Researcher: The target is an HTH asnC-type domain-containing protein from Sphingomonadales.

Target sequence: MKLDRIDIKILRKLQTSGRISNVDLAEAVGLSASPCLARIKKLEAAGIVIGYNAHFDLAKLGDFVTAYVQVILKNHRRAEAERFERAVLRIAEVVEFHMVNGKFDYLVKIVAQGYDGPARILEQIWQADLGIQSYSIFIVSSTPIRNSSLPLSD

Starting minibinder: GITLDFIFTDEGVARQVARYARREARKLREAVGGRVSVALITLPPAGGRPRFKVRIALGPPADERQRQAQRAMLRSVLTYALRAILEHAARQ

Predicted structure:
């Protein structure tokens, strides 16, 4: 699917106003309501818009800890990697999970409540004996930029 | 075996965690044996910030008792490290 200038305007507005009504969105992008809705449905059907979510300030919700973990597996066979991936996907506190190219295999983002939260999650992974060679753990101490808009251009 | 790396941007916190990890590593060796090492490594700075690594390396566990002791040690050190990091950040 090729995006035109109006599609990009819609995506830009949705990034900042996810609860915007169709009428207000249509006005913001210079369309009437029906063609605007049609464009949104097309973007959703194409898998370009995959969902709508609230964003939270975790510090106001509780004593959450965010940690990034770099993981290296001992064995890079597909079956071993799939076993690791399936086990991690069952963990609710894992909020991002990426296979990456480079000096490590996976980058995992953990968000857990309490100062011992990430420890509990990593112990779960360790107990499962998933063929892990090493972890590298990075604790987020501050987040100067949070959920910045994507630099979309037409 | 397994290697666990903690990354810090404060030398004092890294030294505090390394000291705790070394005590826990000694307890582990004395209680159940096995290979365990702790290293404090200064890394090249990133983004203008100093970086420090505490590396814990564990040899393969010989039996389930040694495996359970290794897990308990790693959980203890990770919890200590998280507390030390968060307490340091609160004082800033």
């Amino acid at each position: 699917m090729k995006l035109d200038r109006i599609d990009i305007k819609i995506l830009r507005k949705l990034q900042t106003s996810g609860r915007i009504s169709n009428v207000d969105l249509a006005e913001a992008v210079g369309l009437s309501a029906s063609p605007c809705l049609a464009r949104i449905k097309k973007l959703e059907a194409a898998g370009i818009v995959i969902g709508y979510n609230a964003h939270f300030d975790l510090a106001k919700l509780g004593d959450f800890v965010t940690a990034y973990v770099q993981v290296i597996l001992k064995n890079h066979r597909r079956a071993e990697a799939e076993r690791f991936e399936r086990a991690v996907l069952r963990i609710a506190e894992v909020v991002e999970f990426h296979m990456v190219n480079g000096k490590f295999d996976y980058l995992v983002k953990i968000v857990a409540q309490g100062y011992d939260g990430p420890a509990r999650i990593l112990e779960q992974i360790w107990q499962a004996d998933l063929g892990i060679q090493s972890y590298s753990i990075f604790i987020v101490s501050s987040t100067p930029i949070r959920n910045s808009s994507l630099p979309l251009s037409d | 075996g397994i290697t666990l790396d903690f990354i810090f941007t404060d030398e004092g916190v890294a030294r505090q965690v390394a000291r705790y990890a070394r005590r826990e590593a000694r307890k582990l060796r004395e209680a159940v044996g096995g290979r365990v090492s702790v290293a404090l490594i200064t890394l090249p700075p990133a983004g203008g910030r100093p970086r420090f690594k505490v590396r814990i390396a564990l040899g393969p566990p010989a039996d389930e008792r040694q495996r359970q002791a290794q897990r308990a040690m790693l959980r203890s050190v990770l919890t200590y490290a998280l507390r030390a990091i968060l307490e340091h950040a609160a004082r800033q």

Modeller: All the structures and binding outcomes here are computed, not measured.

Researcher: The first trial is R51->L, in the binder's third strand, where the arginine has no lasting contact with the target. Does it impair binding?

Modeller: No, predicted binding is preserved. Leucine doesn't engage the target either, which probably explains why. Elsewhere, binder R71 gains a salt bridge to target E123, but the starting design remains the current lead.

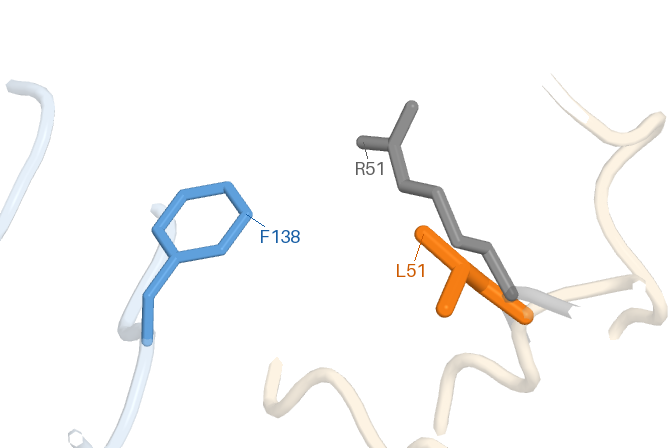
R51->L is shown with target F138, the old side chain in gray, the new in orange and the target in blue. These views use one predicted model apiece and draw its polar contacts as dashes; some don't hold up in repeat predictions, and the text doesn't count them.

Researcher: In the binder's first strand, I2 rests against target W126 and Y135. Would you estimate that I2->V improves, impairs or maintains binding?

Modeller: It is predicted to maintain it. The shorter valine keeps target W126 but loses Y135, suggesting that this contact with Y135 is dispensable. I2 stays.

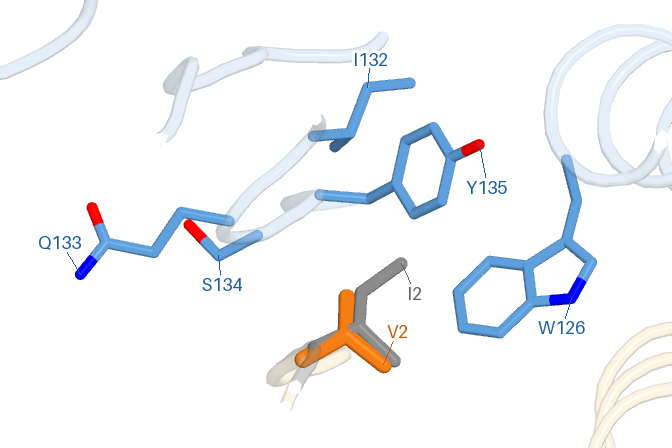
I2->V is shown with target W126 and Y135.

Researcher: Binder I7, further along that strand, touches target F138. Is I7->L worth synthesizing for tighter binding?

Modeller: Probably not; computed binding looks unchanged. Leucine meets the same ring, so the two aliphatic shapes seem interchangeable here. The edit is dropped.

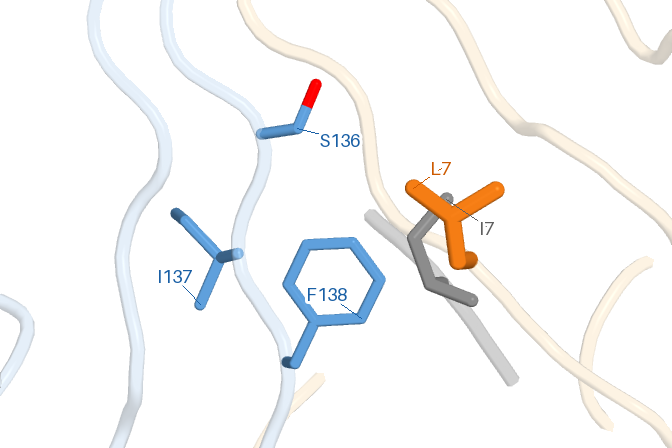
I7->L is shown with target S136, I137 and F138.

Researcher: Which way does affinity move with I7->H, replacing that same isoleucine against target F138?

Modeller: Upward, by a large predicted margin, and this becomes the current lead. Histidine still lies against target F138, and its backbone now hydrogen-bonds to the backbone of target I137. Neither isoleucine nor leucine makes that bond, so histidine may seat the strand in a way that extends its pairing with the target.

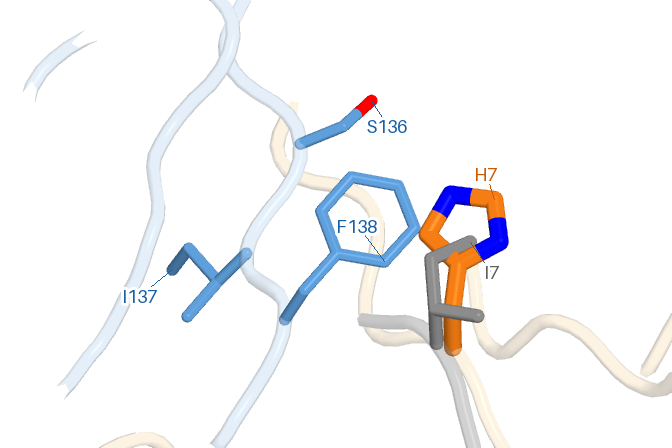
I7->H is shown with target S136, I137 and F138.

Researcher: Binder D5, mid-strand, pairs backbone to backbone with target Y135 and I137 and touches S136. Is binding impaired by D5->Q?

Modeller: No, it's preserved in the model. Glutamine keeps those contacts and adds a hydrogen bond to target S136, while binder R75 reaches target A119. The new bond may merely replace one to water. The current lead keeps D5.

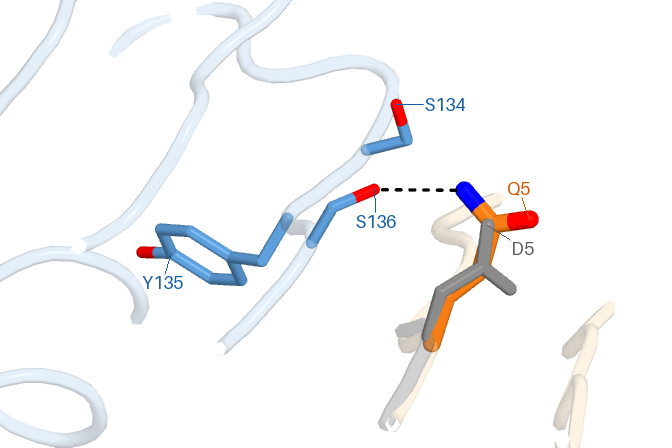
D5->Q is shown with target S134, Y135 and S136.

Researcher: What is your estimate for D5->N, at the same aspartate beside target S136?

Modeller: Predicted binding is maintained, so D5 stays. Asparagine also hydrogen-bonds to target S136 and retains the strand pairing. With aspartate and both amides faring alike, the backbone probably matters more here than the charge.

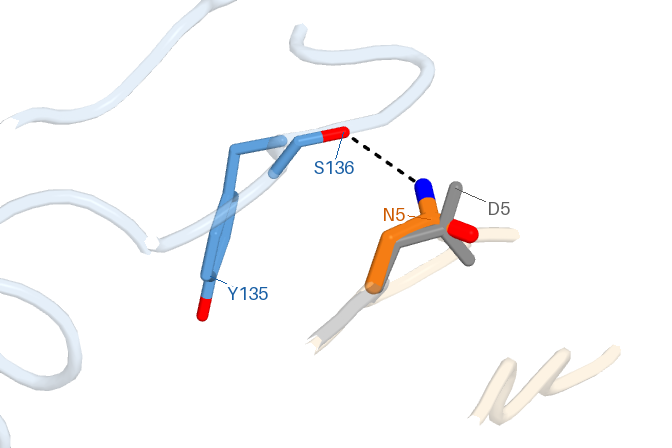
D5->N is shown with target Y135 and S136.

Researcher: On the same strand, binder T3 makes backbone hydrogen bonds with target Q133 and Y135 and sits against S134. Is T3->L worth making?

Modeller: Probably not, as expected binding is about the same. Leucine reproduces all those contacts, plausibly because backbone pairing doesn't need threonine's hydroxyl. T3 is retained.

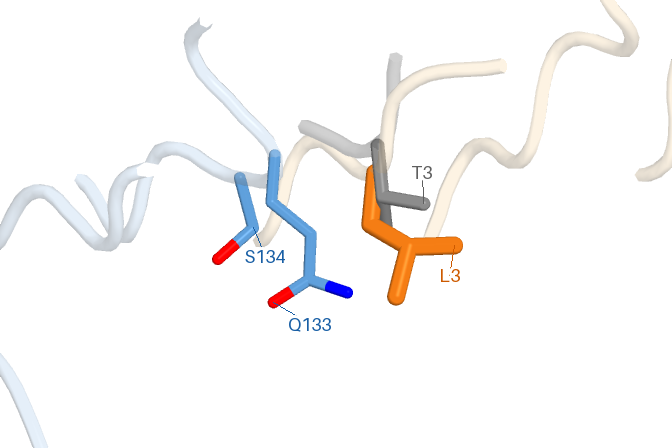
T3->L is shown with target Q133 and S134.

Researcher: Back at binder I2, against target W126 and Y135, where does I2->T take the affinity?

Modeller: Nowhere; the prediction stays put. Threonine keeps target W126, loses Y135 and hydrogen-bonds to the backbone of I132, while binder R75 picks up target A119. Valine does as well without that bond, so the position seems simply tolerant. The current lead is unchanged.

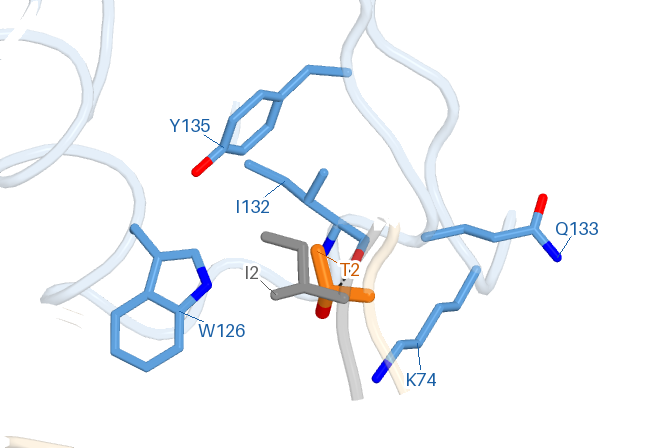
I2->T is shown with target W126, I132 and Y135.

Researcher: E87, in the binder's second helix, only grazes target Y115. Does E87->L impair binding?

Modeller: No, modelled binding holds. Leucine also just brushes the tyrosine, probably burying too little surface to benefit from being hydrophobic. E87 stays.

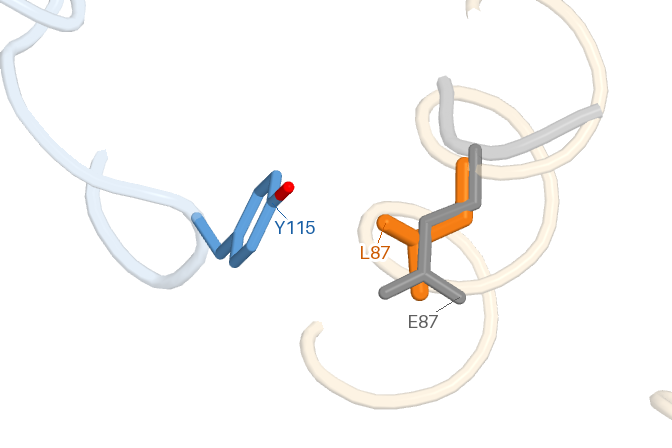
E87->L is shown with target Y115.

Researcher: Binder L74, in that helix, leans on target W126. Would L74->S improve, impair or maintain binding?

Modeller: It is expected to maintain it. Serine still touches target W126, and binder L58 now meets that ring too, perhaps making up for the lost bulk. The edit isn't carried forward.

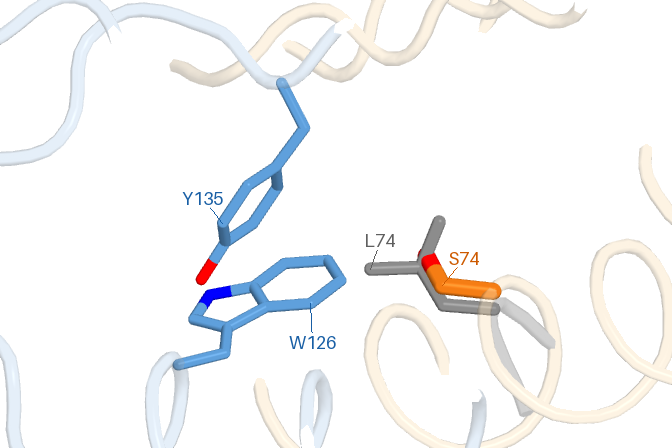
L74->S is shown with target W126 and Y135.

Researcher: Further along the helix, binder R83 lies against target Y115. Is R83->M worth synthesizing?

Modeller: Probably not; predicted binding looks unchanged. Methionine keeps the contact, which suggests that the ring needs a long side chain beside it more than a positive charge. R83 stays.

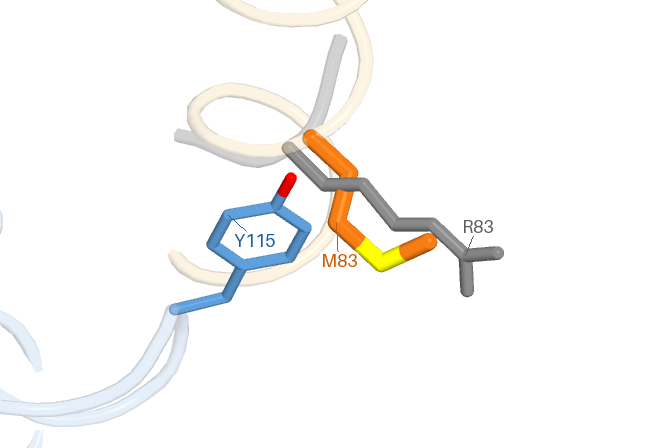
R83->M is shown with target Y115.

Researcher: Binder E87 has only that glancing contact with target Y115. Which direction does affinity move with E87->Y?

Modeller: Neither way, as computed. The new tyrosine finds no stable partner on the target, although binder R75 gains contact with target A119. This position appears too peripheral to matter much, and the current lead stands.

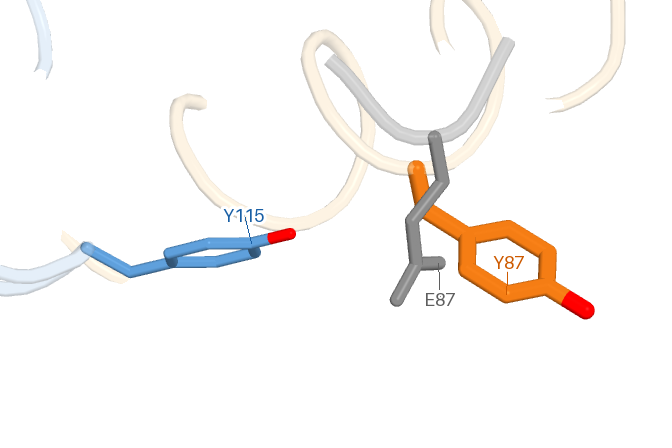
E87->Y is shown with target Y115.

Researcher: In the current lead, R71 of the second helix touches target E123, W126 and Q127, with a salt bridge to E123 and a hydrogen bond to Q127. Is binding impaired by R71->Y?

Modeller: Not at all; predicted binding is enhanced, and Y71 joins H7 in the current lead. Tyrosine rests on target E123 and W126, without arginine's polar links. Binder F6 gains contact with target I139, while binder R75 and L78 lose their packing against target E123 and L122, respectively. A rigid aromatic ring may suit the tryptophan's broad surface better than a flexible, charged chain does.

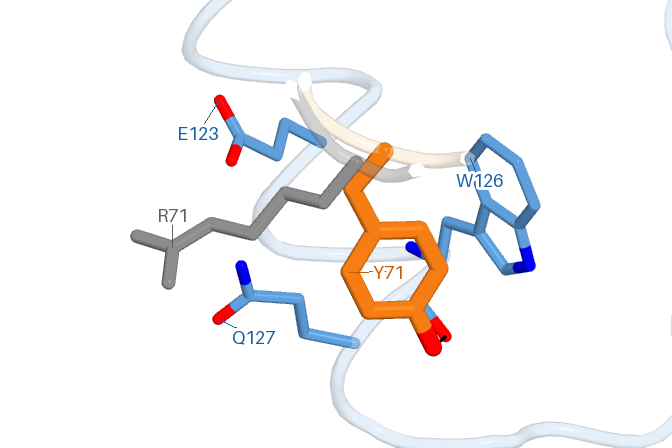
R71->Y is shown with target E123, W126 and Q127.

Researcher: Binder R83 still sits against target Y115. What do you estimate for R83->K?

Modeller: It likely maintains binding, going by the prediction. Lysine touches the ring as arginine and methionine do, again suggesting that various long side chains will serve. Binder L78 regains target L122, and binder F6 loses target I139. R83 is kept.

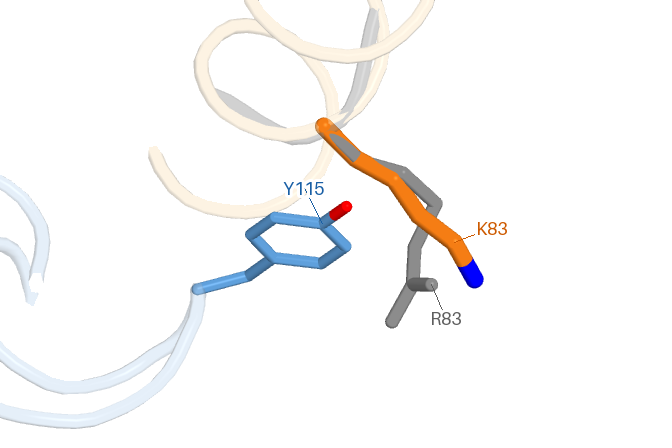
R83->K is shown with target Y115.

Researcher: In the first strand, binder F6 contacts target I137 and I139. Is F6->I worth synthesizing for tighter binding?

Modeller: Yes, likely worth it: predicted binding improves, and this becomes the current lead. Isoleucine touches only target I137. Binder Q68 gains a hydrogen bond to target Q127, and binder R75 settles back against target E123. Meanwhile, binder G1 loses its backbone hydrogen bond to target K74, and binder I2 leaves target W126. These mixed changes don't clearly explain the gain, though beta-branched isoleucine favors strands and may let the helix sit better.

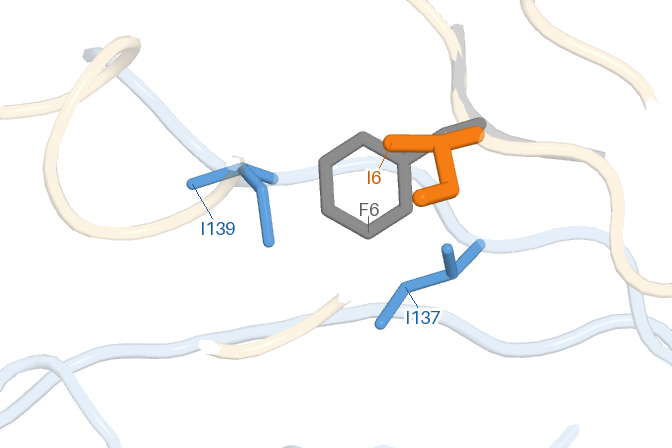
F6->I is shown with target I137 and I139.

Researcher: Which design ranks best overall?

Modeller: The one carrying I7->H, R71->Y and F6->I. It is predicted to bind far better than the start, with a confidently modelled interface.

Final sequence: GITLDIHFTDEGVARQVARYARREARKLREAVGGRVSVALITLPPAGGRPRFKVRIALGPPADERQRQAQYAMLRSVLTYALRAILEHAARQ

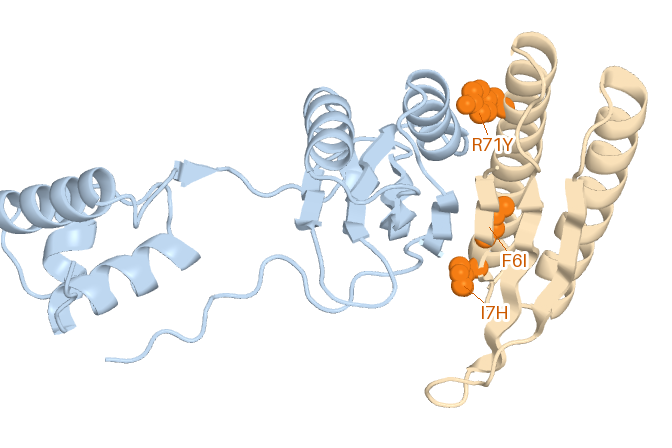
The final complex has the target in pale blue and the binder in pale orange, with side chains that differ from the start as orange spheres.

Researcher: What does this target want from a binder?

Modeller: The predictions favor a strand paired with the target's own strand, alongside a helix covering a largely hydrophobic surface. Binder T3, D5 and H7 supply the backbone pairing with target Q133, Y135 and I137. Binder positions 3 and 5 tolerate the side chains tried, while position 6 prefers isoleucine to phenylalanine. Position 7 strongly prefers histidine, which touches target F138 and, in the final model, also hydrogen-bonds to target S136.

On the helix, the predictions favor tyrosine at binder position 71, which in the final model lies against target W126 and Q127 and hydrogen-bonds to the W126 backbone. Binder R75 forms salt bridges with target D116 and E123. Binder L78, L82, I85 and L86 cover a patch including target V65, Y115, P118, L122 and I139. That arginine and those hydrophobic residues are never varied, so the case for keeping them rests on contacts alone.

The choices to avoid, by these predictions, are isoleucine or leucine at binder position 7, arginine at 71 and phenylalanine at 6. Little is expected from extra side-chain hydrogen bonds at binder positions 2 and 5, from exchanging long side chains at 83, or from adding hydrophobic surface at the outlying positions 51 and 87.